Side-chain replacements in a minibinder against Aeropyrum archaemetzincin

The starting design was a 70-residue minibinder with one helix and three strands, set against archaemetzincin from Aeropyrum.

Target: MESSLTFLLLPVGFPGEVLVTLARRAREAMPVPSLWLASTDPLEPPIEAYSWERMQFDAEKVNEHIHSVLYDYVREGIRIIGVVDADGYIPGFNFVFGLASTALGVATVYTRRLKTGGNGLYTERLLKEVLHEAGHLLGLDHCSNRECVMSFSRSVEEVDRKAPLFCSSCKAKLVLKYGSRGQ

Starting design: MRRRRRRLRRFLRFLLRFLRRLLAKGKDIQVYFKQSIKKKGGKYTYKFLVVVERDGKIIFRFERNFEVEV

A model of the two together, with the target as the first chain:
């Protein structure tokens, strides 16, 4: 039986006071009980992960760095979602909104492209991407329901079309895996 | 060195157990977890401020500091 679920929102490269409200909203959106914590003092981004040619961070290297710095957190079962004030990529892609390294218990979300179109759209987009990566860290794959937060998004317009909610199918998967049977 | 890592992990374990019990008791629990992780030389300093509120009232507040070598 999986024990309690805990997430830490970690600001990378910006003061993270906004993550306190985001953590509360994420907890409210989760279909299973979970603890959501927010760090407010930023972690410095790892300069060795930055591609000066691309002007982007290699998301795999950023995830590895976070895992290294917060190894003790991961060992105690805390899943970490870094919010990175930059653009990100992985090899073979022009960019990513986020990356989950499920074996490490670490994911990151890249905010540069989410900020287009004003602050109202940004905060909703950020919540959706955080929930998306949390879903991956809990073992969910992409969902074919385009309104589900687990659907794959290629652009901010596609992010804007989905809800900050897990569909009934994805919710059922999480409840089956992490729900209590009364023991 | 190894002793300081054990203290950090023990604190995290206690904190998680404590906060999970609070969440089980009510839906109006808000946790403000402020942490600072800073590197100086070969050491990481972890500073924690934990504030737990229920219905807008602080029900717990505490601080802890740890230093861990890389």

The binder's helix ran from target Asp72, Tyr73 and Glu76 across to Ile78 and Leu35. Its first strand lay along target Leu37 to Asp41, and its second reached Val69 and Tyr73. All structures and outcomes here were computed, so every statement about binding is a prediction rather than a measurement.

(1) F48L changed a phenylalanine in the binder's second strand that rested against target Tyr73. The mutant outperformed the start in silico and became the running best. Leucine only grazed Tyr73, while binder Arg9 switched its salt bridge from target Asp72 to Glu76. The aromatic contact appeared dispensable, although the cause of the gain was unclear.

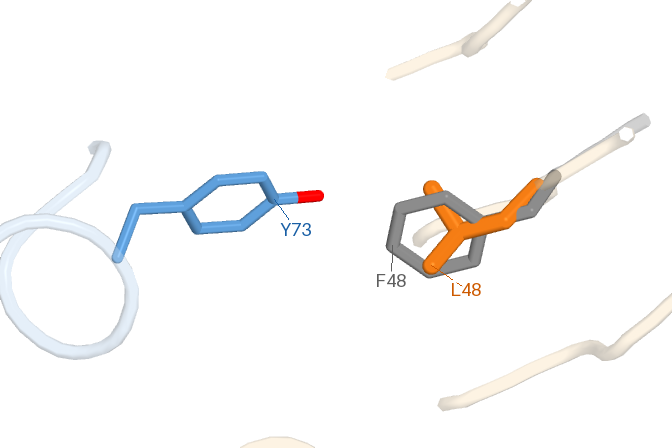
F48L beside target Tyr73, with the old side chain gray, the new one orange and target residues blue. In every panel, a dashed line is a polar contact in that particular model; only those that persist from model to model count as bonds in the text.

(2) Q30D+F33L altered the first strand, where the glutamine brushed target Arg24 and the phenylalanine lay against target Leu8 and Leu37. By the model, this mutant was more likely to bind, and both replacements were kept. Binder Asp30 formed a salt bridge with target Arg24, as did binder Asp28 with Arg27. Binder Leu33 made backbone hydrogen bonds with target Ala38 and Thr40. Charge pairing and closer strand pairing could each have helped.

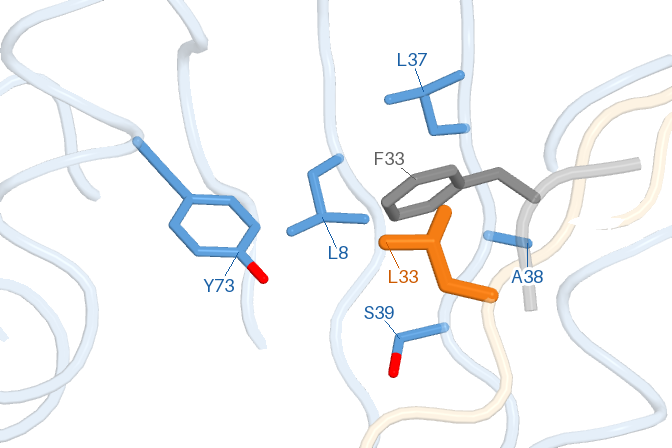
F33L with target Leu8, Leu37, Ala38, Ser39 and Tyr73.

(3) L16V+V68Q changed a helix leucine touching target Thr6 and Ile78, and a third-strand valine that scarcely reached target Asp72. The pair underperformed in silico and was dropped. Binder Val16 retained only Ile78; binder Gln68 hydrogen-bonded to Asp72, which lost its salt bridge with binder Arg5. Reduced packing or the exchange at Asp72 may have been responsible.

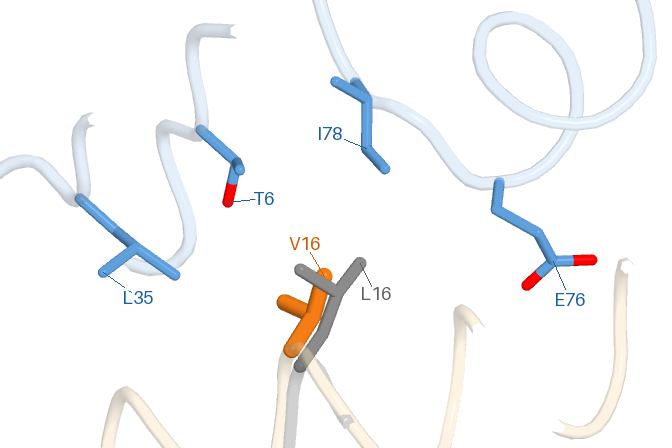
L16V with target Thr6, Leu35, Glu76 and Ile78.

(4) Y32I replaced a first-strand tyrosine in contact with target Val20 and Thr40. Predicted binding improved, making this mutant the running best. Isoleucine held on to Val20 alone, while neighbouring binder Leu33 gained contact with target Leu8 and a backbone hydrogen bond to Ser39. A compact, β-branched residue suits a strand and may have let this one settle closer.

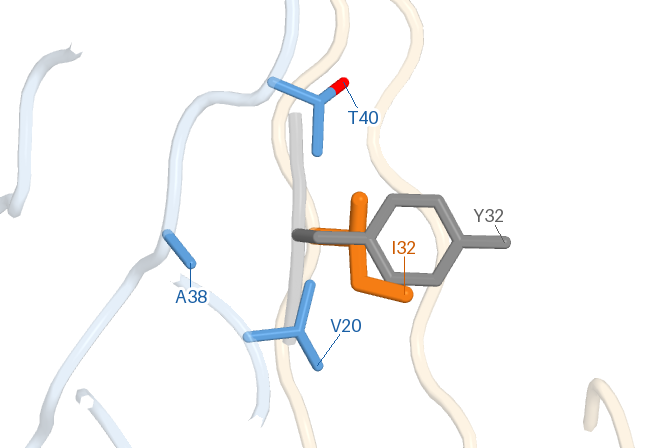
Y32I with target Val20, Ala38 and Thr40.

(5) R5H+R54E changed a helix arginine that formed a salt bridge with target Asp72, and a second-strand arginine with no lasting target contact. The mutant performed about as well in silico, so the running best stood. Binder His5 hydrogen-bonded to Asp72 and Glu54 remained out of contact, suggesting that this salt bridge was replaceable.

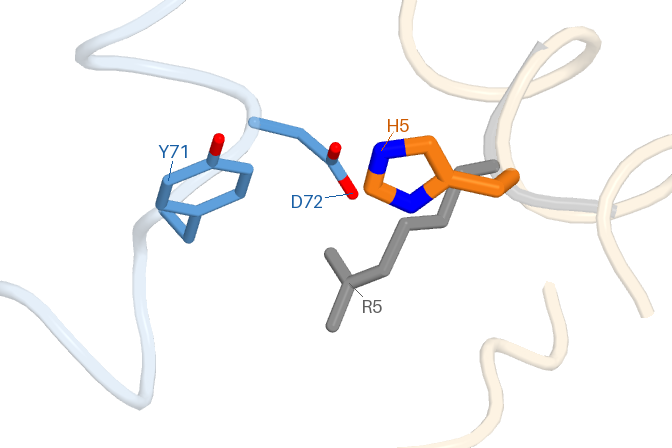
R5H with target Tyr71 and Asp72.

(6) R13K exchanged the helix arginine paired with target Glu76. The modelled likelihood of binding hardly moved, and arginine stayed. Lysine made the same salt bridge, so either positive side chain seemed adequate.

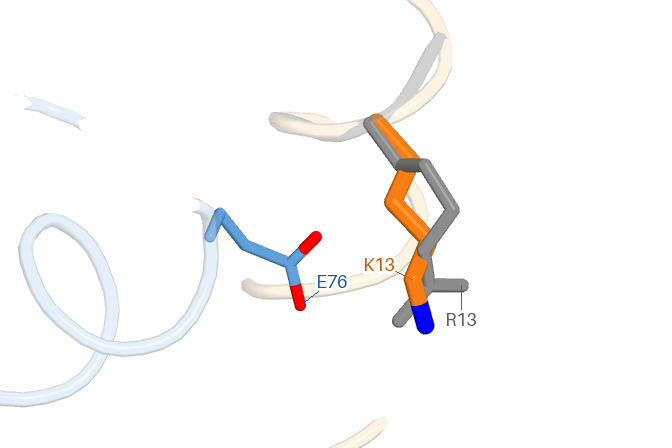
R13K with target Glu76.

(7) L12I altered a helix leucine lying against target Asp72, Tyr73 and Glu76. This mutant matched the running best in silico and was not adopted. Isoleucine preserved all three contacts, presumably because of its similar size and hydrophobicity.

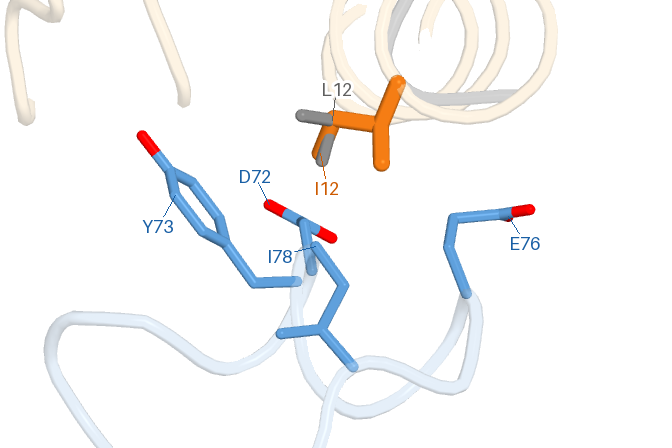
L12I with target Asp72, Tyr73, Glu76 and Ile78.

(8) L23M replaced the helix leucine touching target Leu35. By the model, binding was about as likely as before, and leucine remained. Methionine kept that contact and also reached target Arg27, but the extra reach brought no evident benefit.

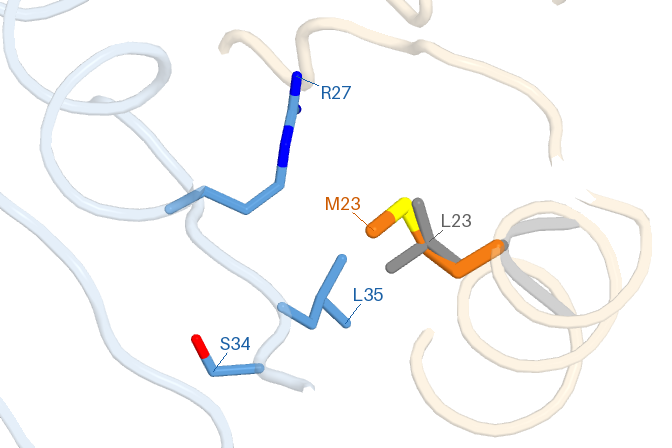
L23M with target Arg27, Ser34 and Leu35.

(9) L8F changed a helix leucine resting on target Asp72. The mutant was less likely to bind, by the model, and was set aside. Phenylalanine touched both Asp72 and target Tyr73, and binder Arg9 regained its salt bridge to Asp72. These added contacts did not explain the decline, though the bulkier ring may have fitted poorly.

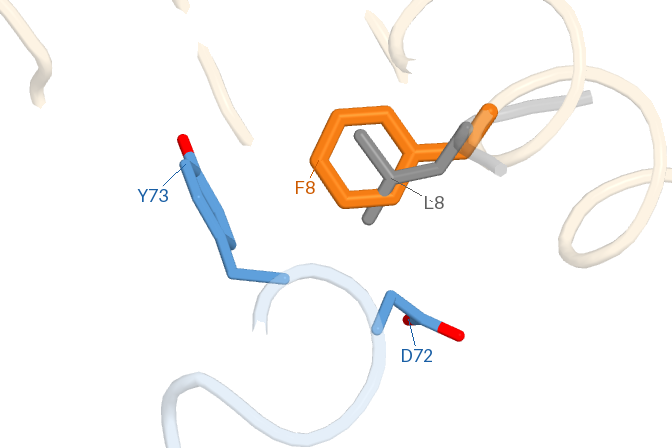
L8F with target Asp72 and Tyr73.

(10) I58L involved a third-strand residue with no persistent target contact. Performance in silico was essentially level, and isoleucine was retained. Leucine also stayed clear of the target, as might be expected of a conservative change outside the interface.

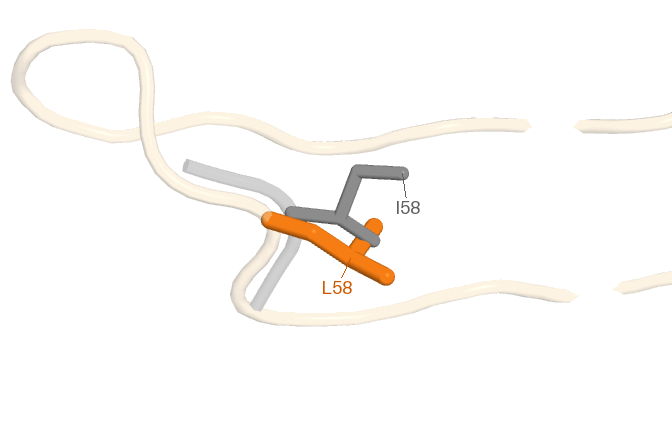
I58L, with no target residue near enough to be drawn.

(11) Q35Y replaced the first-strand glutamine that hydrogen-bonded to target Ser39 and Tyr73. It underperformed the running best in silico and was discarded. Tyrosine bonded instead to target Asp41, Pro42 and Leu43, while binder Ile37 lost contact with target Val69. The large ring may have shifted the strand.

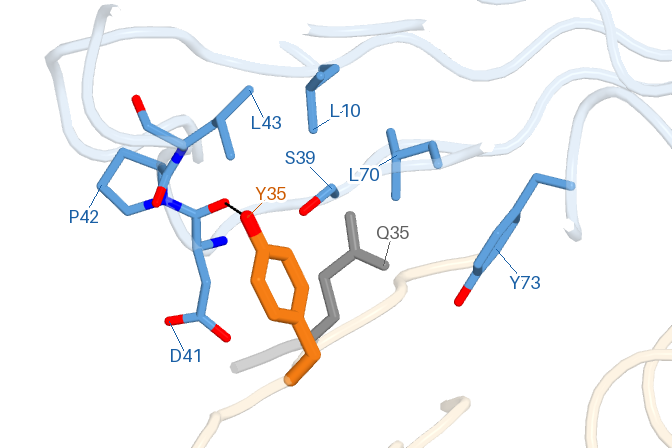
Q35Y with target Ser39, Asp41, Pro42, Leu43 and Tyr73.

(12) L12Y+L19A changed two helix leucines, the first against target Asp72, Tyr73 and Glu76, the second against target Leu35. The model made this mutant far less likely to bind, and neither replacement was kept. Both positions retained their partners, and binder Tyr12 added a hydrogen bond to Tyr73, but binder Tyr46 no longer rested on that ring. Crowding at position 12, thinner packing at 19, or both could account for the fall.

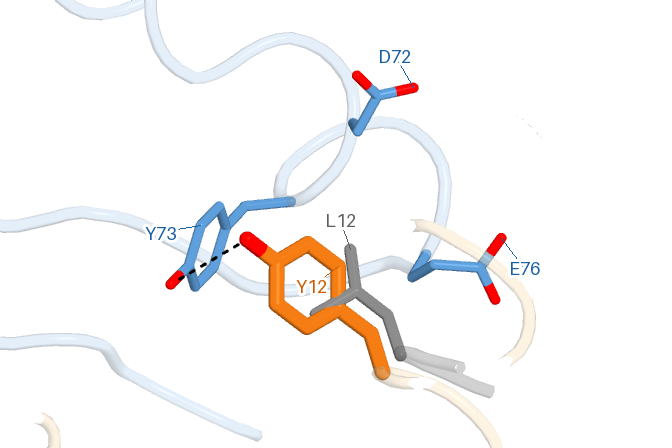
L12Y with target Asp72, Tyr73 and Glu76.

(13) L16A shortened the helix leucine that contacted target Ile78. The mutant underperformed in silico, so leucine stayed. Alanine lost Ile78 and only skimmed target Thr6 and Leu35. Like the earlier mutant containing valine, this suggested that the hydrophobic patch needed leucine's reach.

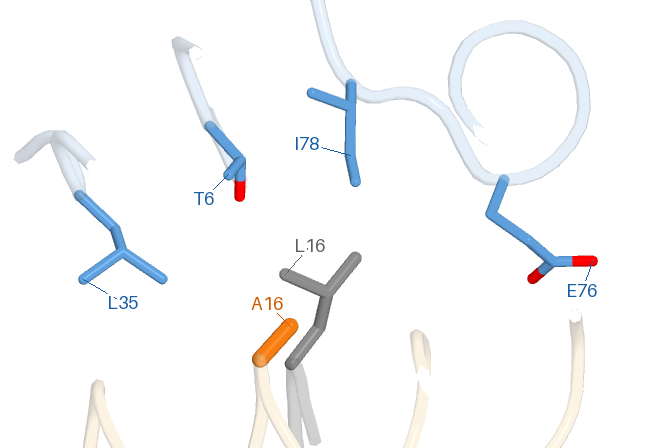
L16A with target Thr6, Leu35, Glu76 and Ile78.

(14) Q35D returned to the glutamine bonded to target Ser39 and Tyr73. Binding became less likely, by the model, and the replacement was rejected. Aspartate kept both hydrogen bonds, so the cost may have come from placing a negative charge in the interface near target Asp41.

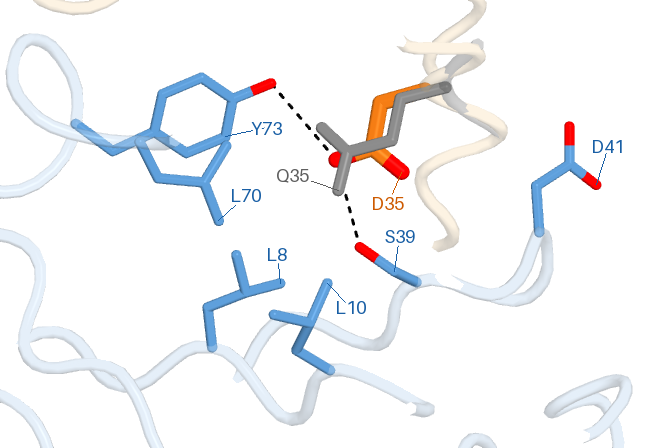
Q35D with target Ser39, Asp41 and Tyr73.

(15) R5F+Q35S replaced the arginine paired with target Asp72 and the glutamine bonded to target Ser39 and Tyr73. The mutant roughly equalled the running best in silico without displacing it. Binder Phe5 hardly met Asp72, and binder Ser35 traded glutamine's bonds for a backbone hydrogen bond to target Asp41. A small neutral residue seemed tolerable at 35, although new contacts from binder Arg2 and Arg4 to target Ser68 and Tyr71 may have masked a loss.

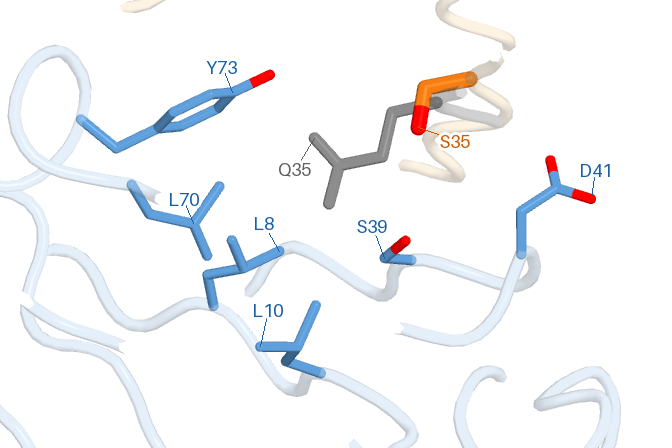
Q35S with target Ser39, Asp41 and Tyr73.

The best design overall was the fourth mutant, carrying Q30D+Y32I+F33L+F48L. It far outperformed the start in silico, and its interface was predicted with confidence.

Final design: MRRRRRRLRRFLRFLLRFLRRLLAKGKDIDVILKQSIKKKGGKYTYKLLVVVERDGKIIFRFERNFEVEV

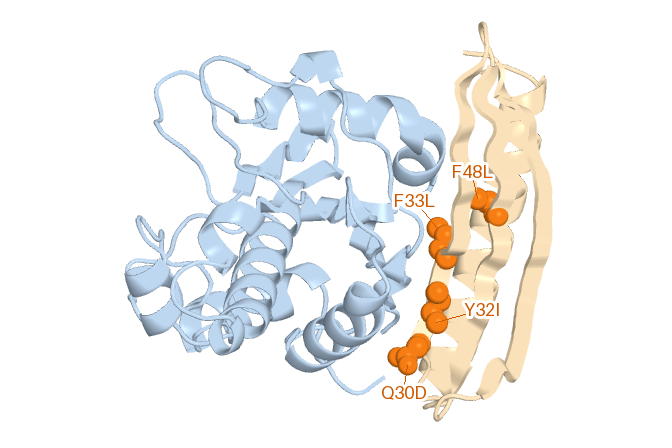
The final complex, with the target pale blue, the binder pale orange and side chains differing from the start as orange spheres.

The predictions favored a binder whose first strand paired its backbone with target Ala38 to Thr40, carrying aliphatic residues at 32 and 33 against target Val20 and Leu8. Acidic residues at binder 28 and 30 complemented target Arg27 and Arg24, although Asp30 and Leu33 were only introduced together. Binder position 35 suited a neutral polar residue, and leucine was preferred to phenylalanine at 48, beside the tyrosines at 44 and 46 that met target Val69 and Tyr73.

Along the helix, the model favored medium-sized hydrophobic side chains at 8, 12, 16, 19 and 23, notably leucine at 16 against target Ile78. Positive residues at 9 and 13 paired with target Glu76, while position 5 appeared permissive. The changes to avoid, by the model, were phenylalanine at 8, shortening at 16, tyrosine or aspartate at 35, and above all tyrosine at 12 combined with alanine at 19.